On one face of the translation initiation factor IF-1, a bacterial protein that helps begin protein synthesis, a loop holds out a leucine that a binder can surround with side chains of its own. Acidic, polar and basic residues lie close by, so a binder has to offer grease in one place and charge a short distance away.

The target, numbered from its first residue: MPKDDSIEVEGTVMEPLPNAMFRVVLDNGHKVLAHISGKMRMHFIRILPGDKVKVELSPYDLTRGRITYRAK

The binder is a nanobody, a single antibody domain that makes contact mainly through three loops, CDR1 to CDR3. It is numbered sequentially along the chain shown.

The starting binder: QVQLVESGGGLAQAGGSLRLSCAASGRTSNILTVAWFRQPPGKEREFVAAGWVDGPTTYYADSVKGRFTISRDNAKNTVYLQMNSLKPEDTAVYYCAASATVDNSELNREIYWGQGTQVTVSS

Structure prediction before any mutation:
Amino acid sequence: MPKDDSIEVEGTVMEPLPNAMFRVVLDNGHKVLAHISGKMRMHFIRILPGDKVKVELSPYDLTRGRITYRAK
Amino acid sequence: QVQLVESGGGLAQAGGSLRLSCAASGRTSNILTVAWFRQPPGKEREFVAAGWVDGPTTYYADSVKGRFTISRDNAKNTVYLQMNSLKPEDTAVYYCAASATVDNSELNREIYWGQGTQVTVSS
């Protein structure tokens, strides 16, 4: 299932960046740039520093991803 | 600004092994991540393996996990794919890919691709 071959990881939001991006530190220590998913944007989910999140990494560029879930 | 050249493809028997190499040149210090993809005959390109250049964490597609190993020699700017226990379904053109920063900007990335190397596994 090549289209669904996603790389999901967990991390903590460090800071907001321009253009609705966020810097996230993954549990493995790497820093990535991530945007929120369209679904979360449609539900007006706010992302704050310190939030625990799931990030779907691009296999084309592991330093980029999409935040798909925010834990409380 | 980065060029990638794959080598090491060829013909192998089922159960055999091959090692692919991907030599990077140009502004290689800007490379952040490396990956292998493959395109089987008549199918779309699919993910195989990926990792960061500055850490040990790697990811594999389920279909190759336990059989293939991505590695790199940063001093030689070379990425490897060790392919063991080859199967006919591993037949594909294998592509090396790398993401790199552009203009020393942490926010700007470019993805570079090699030309591909053919791997054919006969039963």

The leucine is the target's Leu62. In the starting design it is packed by the binder's Thr33 from CDR1 and by Ala50, Trp52 and Tyr59 from CDR2. Trp52 also reaches the target's Leu26, His30 and Leu57, while Tyr59 covers Ile7 and Val9. CDR3 handles the more polar side: the binder's Ser99 hydrogen-bonds to the target's Asp61, Glu106 forms a salt bridge with Arg23, and Arg109 hydrogen-bonds to Thr63. Leu107 packs on Leu33. Framework residues Phe37, Phe47 and Trp113 pack around the target's Pro59 and Tyr60.

Structures and outcomes alike are computed, not measured: a model judges each predicted interface, and no binding has been tested.

The Gly55Tyr variant is set against the baseline, and its predicted binding to the target is found to be inferior. Gly55, in CDR2, comes only marginally near the target's His30. Tyr55 packs on Asn28 instead. A likely reason is that a large aromatic ring gains little from a small polar partner. The baseline stays as it is.

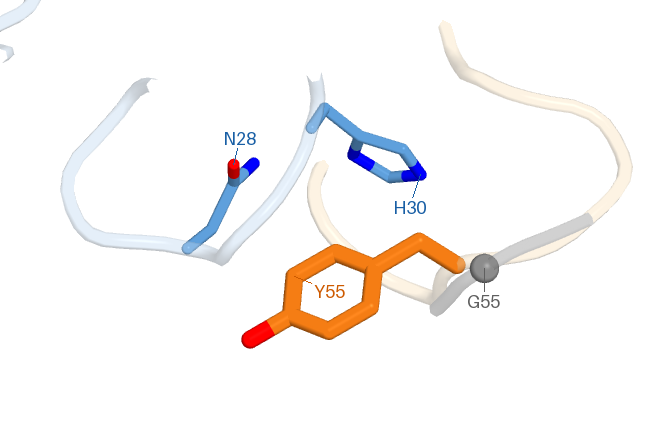
Gly55Tyr in close-up, with the old side chain in gray, the new one in orange and the target's Asn28 and His30 in blue. Dashes in these pictures mark polar contacts in a single prediction; the text counts only contacts that most of the models share.

Introduced into the baseline, Leu107Phe produces a gain in predicted binding. Leu107 sits in CDR3, packing on the target's Leu33 while its backbone hydrogen-bonds to Arg64. Phe107 keeps both contacts and adds packing on Leu17; elsewhere, the binder's Thr57 gains a hydrogen bond to Asn28. The larger nonpolar ring probably covers more of this greasy patch. The swap is carried forward.

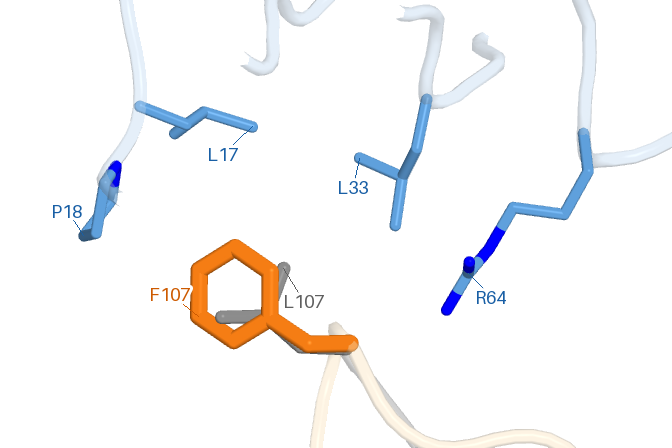
Leu107Phe in close-up, with the target's Leu17, Pro18, Leu33 and Arg64.

Predicted binding of this binder to the target, given Arg109Trp, drops sharply. In the baseline, Arg109 of CDR3 packs on the target's Asp61 and hydrogen-bonds to Thr63, despite lying near the like-charged Arg64. With Trp109 the model finds no placement it trusts, so there are no new contacts to read. One plausible reason is that tryptophan lacks the positive charge that suits an aspartate. The baseline keeps its arginine.

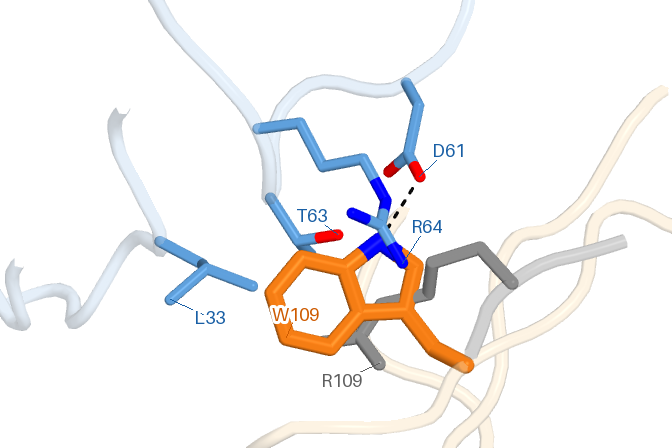
Arg109Trp in close-up, with the target's Leu33, Asp61, Thr63 and Arg64.

The annotation for Trp52Gln is strongly affinity-reducing, as predicted. Trp52, in CDR2, packs on the target's His30, Val32, Leu62 and Thr63 in the baseline. Gln52 yields no dependable pose. Glutamine is polar and has no ring, which probably suits this largely nonpolar surface poorly. The swap is dropped.

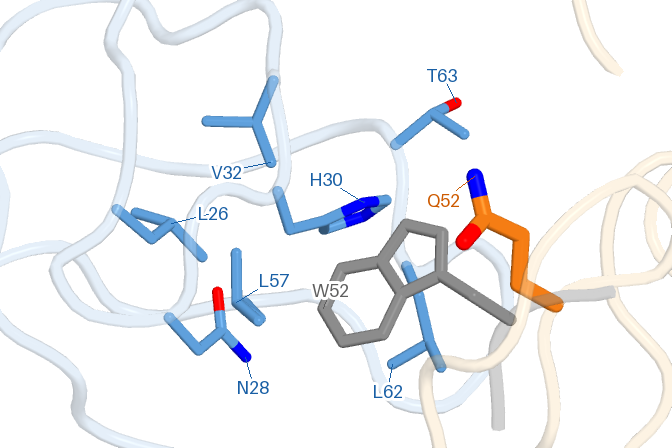
Trp52Gln in close-up, with target residues including His30, Val32, Leu62 and Thr63.

With Asp54Val in place, the binder is predicted to bind the target more readily. Asp54, in CDR2, lies at the edge of contact with the target's His30; at Val54 the backbone hydrogen-bonds to that histidine. Thr57 loses its bond to Asn28, and Arg109 is no longer listed close to Arg64. The new backbone bond may help, but the valine side chain itself makes no listed contact, so the gain is only partly explained. Val54 joins the baseline.

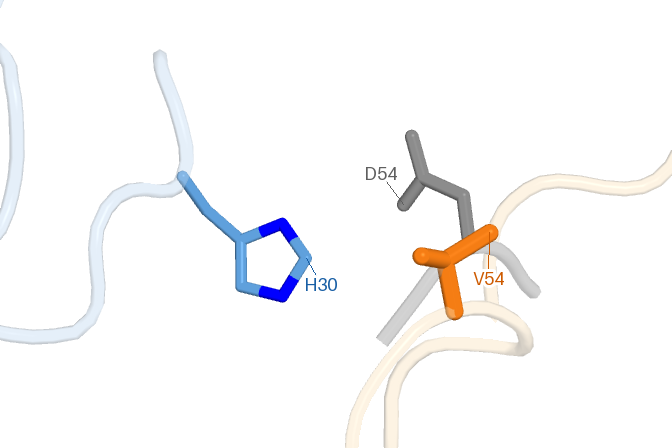
Asp54Val in close-up, with the target's His30.

Thr33Val + Trp52Glu + Thr57Lys + Asn108Trp makes predicted binding much weaker. Before the swaps, Thr33 packs on the target's Leu62, and Trp52 packs on Leu26, His30, Leu57 and Leu62. Thr57 and Asn108 only skirt Asn28 and Arg64. The model cannot place the variant reliably. Putting a negative charge at position 52, among leucines, is a plausible contributor, but four swaps made together cannot be separated. None is kept.

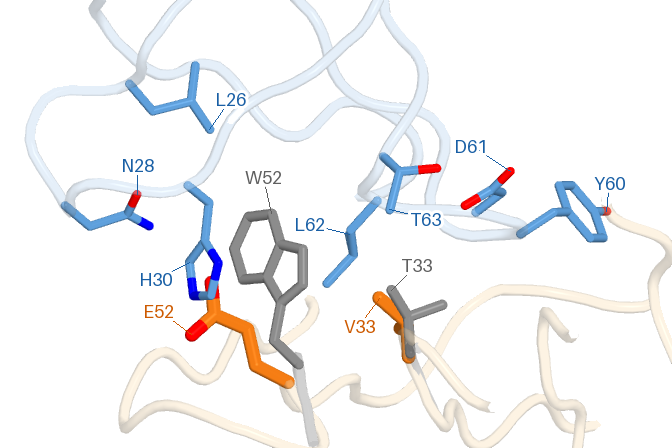
Trp52Glu and Thr33Val from the four-swap variant, laid onto the earlier design's pose, with target residues including His30, Leu62 and Thr63.

The Arg109Ser variant is compared with the baseline, and its predicted binding comes out inferior. Arg109 hydrogen-bonds to the target's Thr63; Ser109 hydrogen-bonds to Asp61 instead, and the binder's Phe107 picks up packing on Arg23. One polar bond replaces another, but serine is short and neutral, and the loss of positive charge beside an acidic residue probably costs something. Arg109 stays.

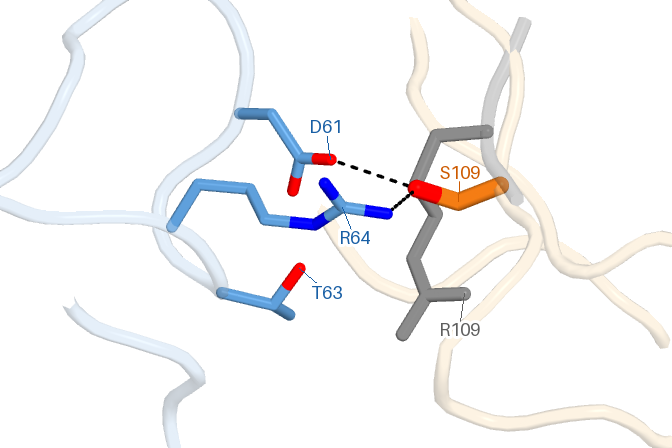
Arg109Ser in close-up, with the target's Asp61, Thr63 and Arg64.

Introduced into the baseline, Tyr59Phe produces no net change in predicted binding. Tyr59, in CDR2, packs on the target's Ile7, Val9, Leu57 and Leu62, and Phe59 packs on the same four. The only chemical difference is the tyrosine's hydroxyl, which apparently contributes little here. The baseline retains Tyr59.

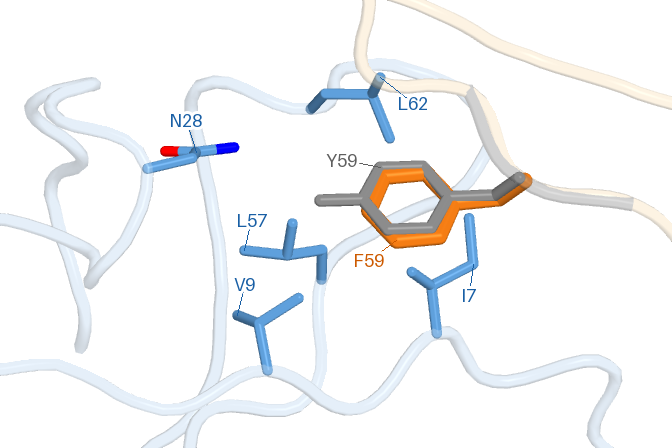
Tyr59Phe in close-up, with the target's Ile7, Val9, Asn28, Leu57 and Leu62.

Given Thr33Ile, predicted binding falls steeply. Thr33, in CDR1, packs on the target's Leu62, whereas Ile33 gives no pose the model is sure of. Isoleucine is nonpolar, as Leu62 is, but it is bulkier than threonine and lacks a hydroxyl; either difference might matter. The threonine remains.

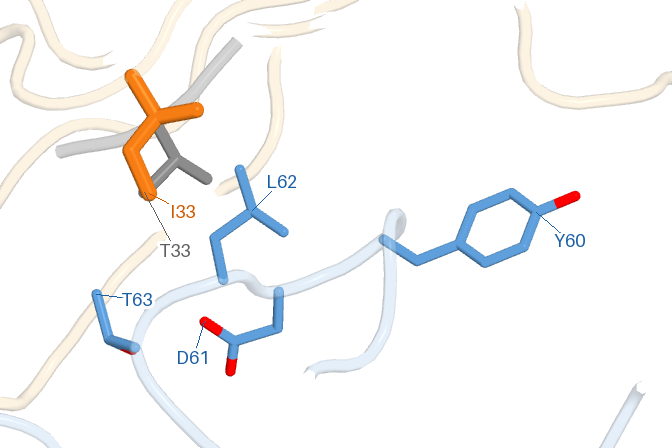
Thr33Ile in close-up, with the target's Tyr60, Asp61, Leu62 and Thr63.

Trp52Tyr is annotated as affinity-neutral by prediction. Trp52 packs on the target's Leu26, His30, Leu57 and Leu62. Tyr52 keeps only His30 and Leu62, but its side chain hydrogen-bonds to the backbone of Leu62. Tyr59 gains a bond to Asn28, Val54 loses its backbone bond to His30, and Arg109 again lies near Arg64. Less packing seems to be balanced by new polar contacts. The baseline is unchanged.

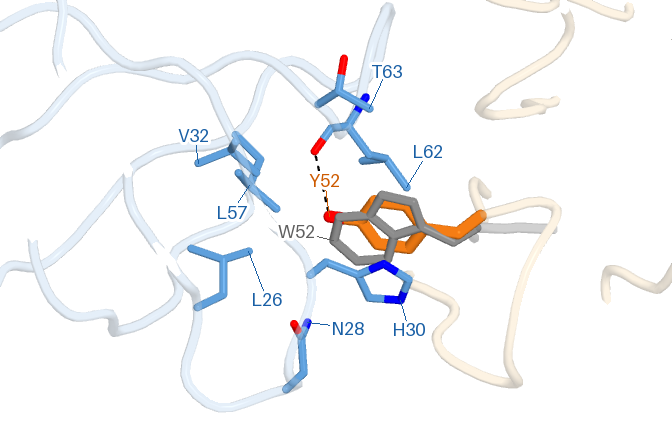
Trp52Tyr in close-up, with target residues including Leu26, His30, Leu57 and Leu62.

Carrying Thr33Ser + Trp52Tyr + Thr57Val + Tyr59Phe, the binder is now predicted to bind the target more readily. Ser33 still packs on the target's Leu62 and adds a side-chain hydrogen bond to its backbone, as Tyr52 does. Val57 packs on Asn28 and His30, which Thr57 hardly reaches. Phe59 repeats the contacts of Tyr59. Arg109 gains a salt bridge with Asp61 while lying near Arg64, and Val54's backbone bond to His30 is lost. On this same baseline Trp52Tyr and Tyr59Phe are each neutral alone, so the gain may come from Ser33, Val57 or the combination; no variant settles which. All four swaps enter the baseline.

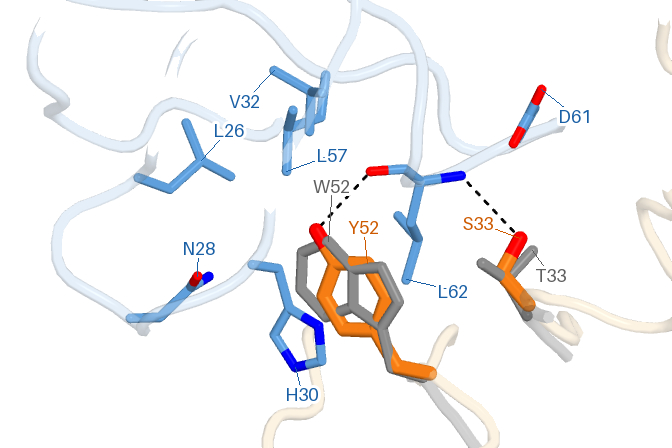
Trp52Tyr and Thr33Ser from the four-swap variant, with target residues including His30, Asp61 and Leu62.

Ala50Ser makes predicted binding weaker. Ala50, in CDR2, packs on the target's Leu62, and Ser50 does the same, so the contacts alone do not account for the loss. A polar hydroxyl facing a nonpolar leucine is a possible cause. Ala50 is kept.

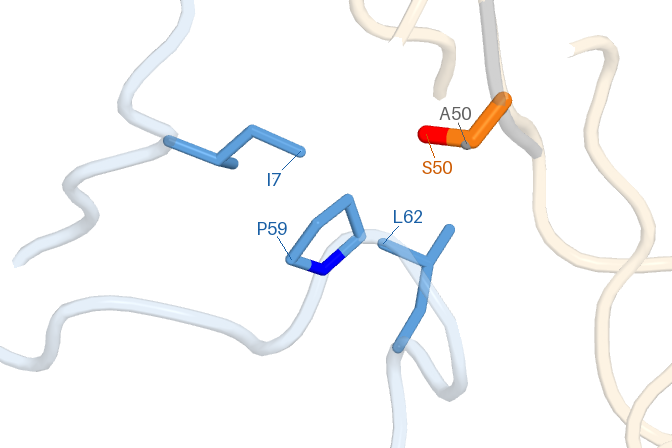
Ala50Ser in close-up, with the target's Ile7, Pro59 and Leu62.

The Tyr52Leu variant is measured against the baseline in the model, and its predicted binding is far inferior. Tyr52 packs on the target's His30 and Leu62 and hydrogen-bonds to the backbone of Leu62. Leu52 keeps the packing but cannot make the bond, and Val57 loses its contact with Asn28. The missing polar group and aromatic ring together probably explain much of the drop. Tyr52 stays.

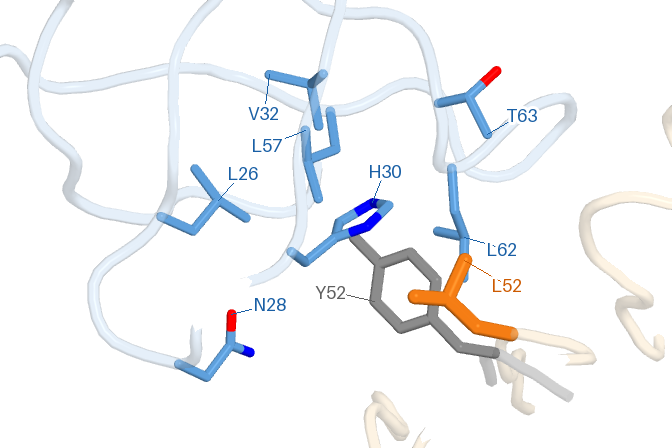
Tyr52Leu in close-up, with target residues including His30, Leu57 and Leu62.

Introduced into the baseline, Ser105Asp leaves predicted binding essentially unchanged. Neither Ser105 nor Asp105, in CDR3, holds a steady contact with the target. Elsewhere, Tyr52 gains packing on Thr63 and Phe107 on Leu17, while Arg109 loses its packing on Asp61. A position this far from the target probably has little direct say. The serine is retained.

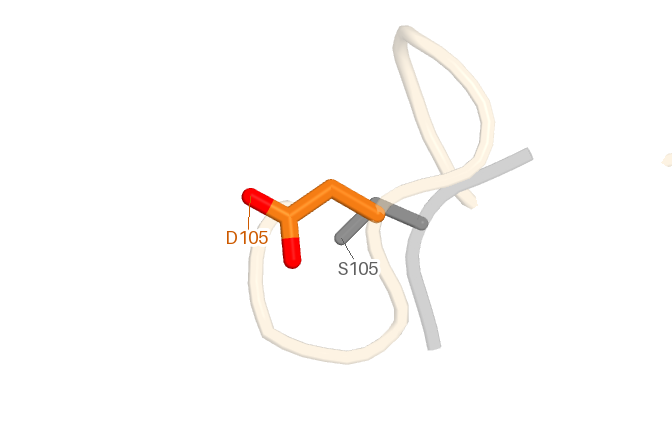
Ser105Asp in close-up, with no target residue near enough to be drawn.

Given Tyr52Trp + Val57Thr + Phe59Tyr + Ser99Thr, predicted binding drops heavily. Trp52 packs more widely, on the target's His30, Val32, Leu62 and Thr63, but loses Tyr52's hydrogen bond. Thr57 bonds to Asn28 in place of packing, and Tyr59 loses Leu57. Thr99 bonds to the backbone of Tyr60 where Ser99 bonds to Asp61. Val54 regains its backbone bond to His30, yet Ser33 loses its bond to Leu62 and Arg109 its salt bridge with Asp61. These lost polar contacts may weigh most, though the swaps cannot be told apart. The baseline stands.

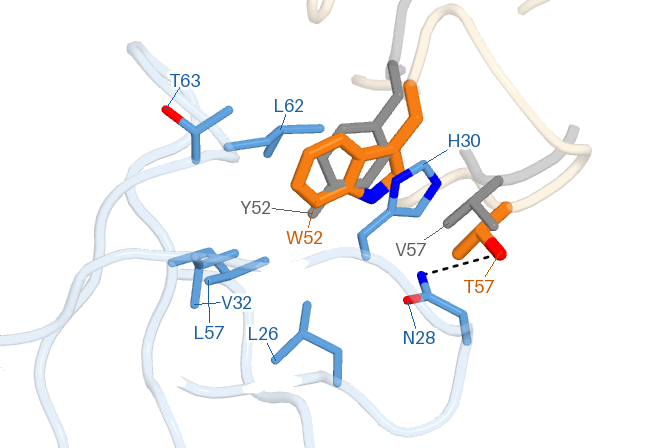
Tyr52Trp and Val57Thr from the four-swap variant, with target residues including Asn28, His30, Val32 and Leu62.

Ala35Ser + Ser99Gln + Phe107Ile + Ile111Val is annotated as severely affinity-reducing by prediction. Ser35 gains a bond to the backbone of the target's Pro59, and Ile107 keeps Phe107's listed contacts with Leu33 and Arg64. Gln99 still packs on Asp61 but loses Ser99's hydrogen bond to it; Val111, like Ile111, has only marginal contact. Val54 regains its bond to His30, while Ser33's bond to Leu62 and Arg109's salt bridge with Asp61 disappear. Weaker polar contact around Asp61 is a likely factor, but no single swap can be blamed. None is adopted.

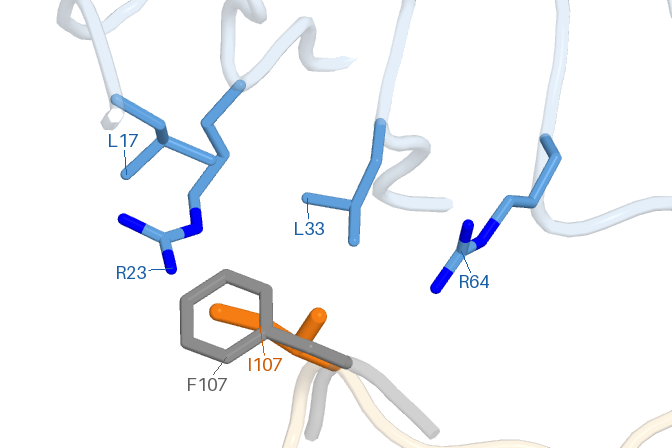
Phe107Ile from the four-swap variant, with the target's Leu17, Arg23, Leu33 and Arg64.

Fitted with Gly51Ile, the binder is predicted to bind the target far less readily. Gly51, in CDR2, only grazes the target's Leu62, and Ile51 has no lasting contact at all. So small a change in contact does not explain so large a loss; the bulk of isoleucine where glycine has no side chain is a possible cause. Gly51 remains.

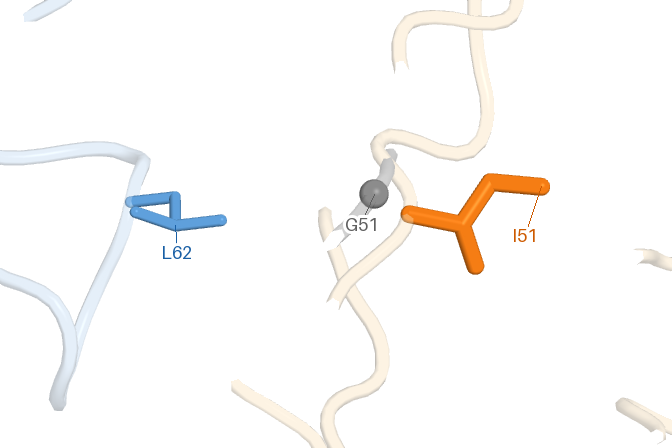
Gly51Ile in close-up, with the target's Leu62.

The best design overall is therefore the baseline that carries Leu107Phe, Asp54Val, Thr33Ser, Trp52Tyr, Thr57Val and Tyr59Phe. It is predicted to bind far better than the starting design, though the model is only moderately confident in its interface.

The final binder: QVQLVESGGGLAQAGGSLRLSCAASGRTSNILSVAWFRQPPGKEREFVAAGYVVGPVTFYADSVKGRFTISRDNAKNTVYLQMNSLKPEDTAVYYCAASATVDNSEFNREIYWGQGTQVTVSS

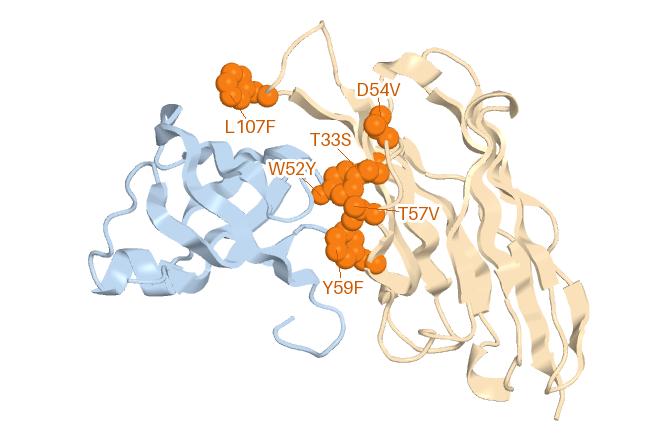
The whole final complex, with the target in pale blue, the binder in pale orange, and the side chains that differ from the start as orange spheres.

What the predictions favor is a binder that closes around the target's Leu62 and answers the charge beside it. Position 52 wants an aromatic side chain: tryptophan and tyrosine score alike in the one direct comparison, while glutamine and leucine both fail badly. Position 59 also carries an aromatic, with or without a hydroxyl. Position 33 suits a small hydroxyl residue, threonine or serine, and not isoleucine. Position 50 favors alanine over serine, and glycine is the better choice at 51 and 55.

In CDR3, position 107 favors phenylalanine over leucine against Leu17 and Leu33, and position 109 calls for arginine, since both tryptophan and serine lose ground near Asp61 and Thr63. Ser99, which bonds to Asp61, and Glu106, which pairs with Arg23, look worth keeping, although the first is changed only within groups and the second never. Valine is favored over aspartate at 54; at 57 its value is less certain, because it arrives with other swaps. The things to avoid are polar or ringless side chains at 52, added bulk at 33, 51 and 55, and the loss of positive charge at 109.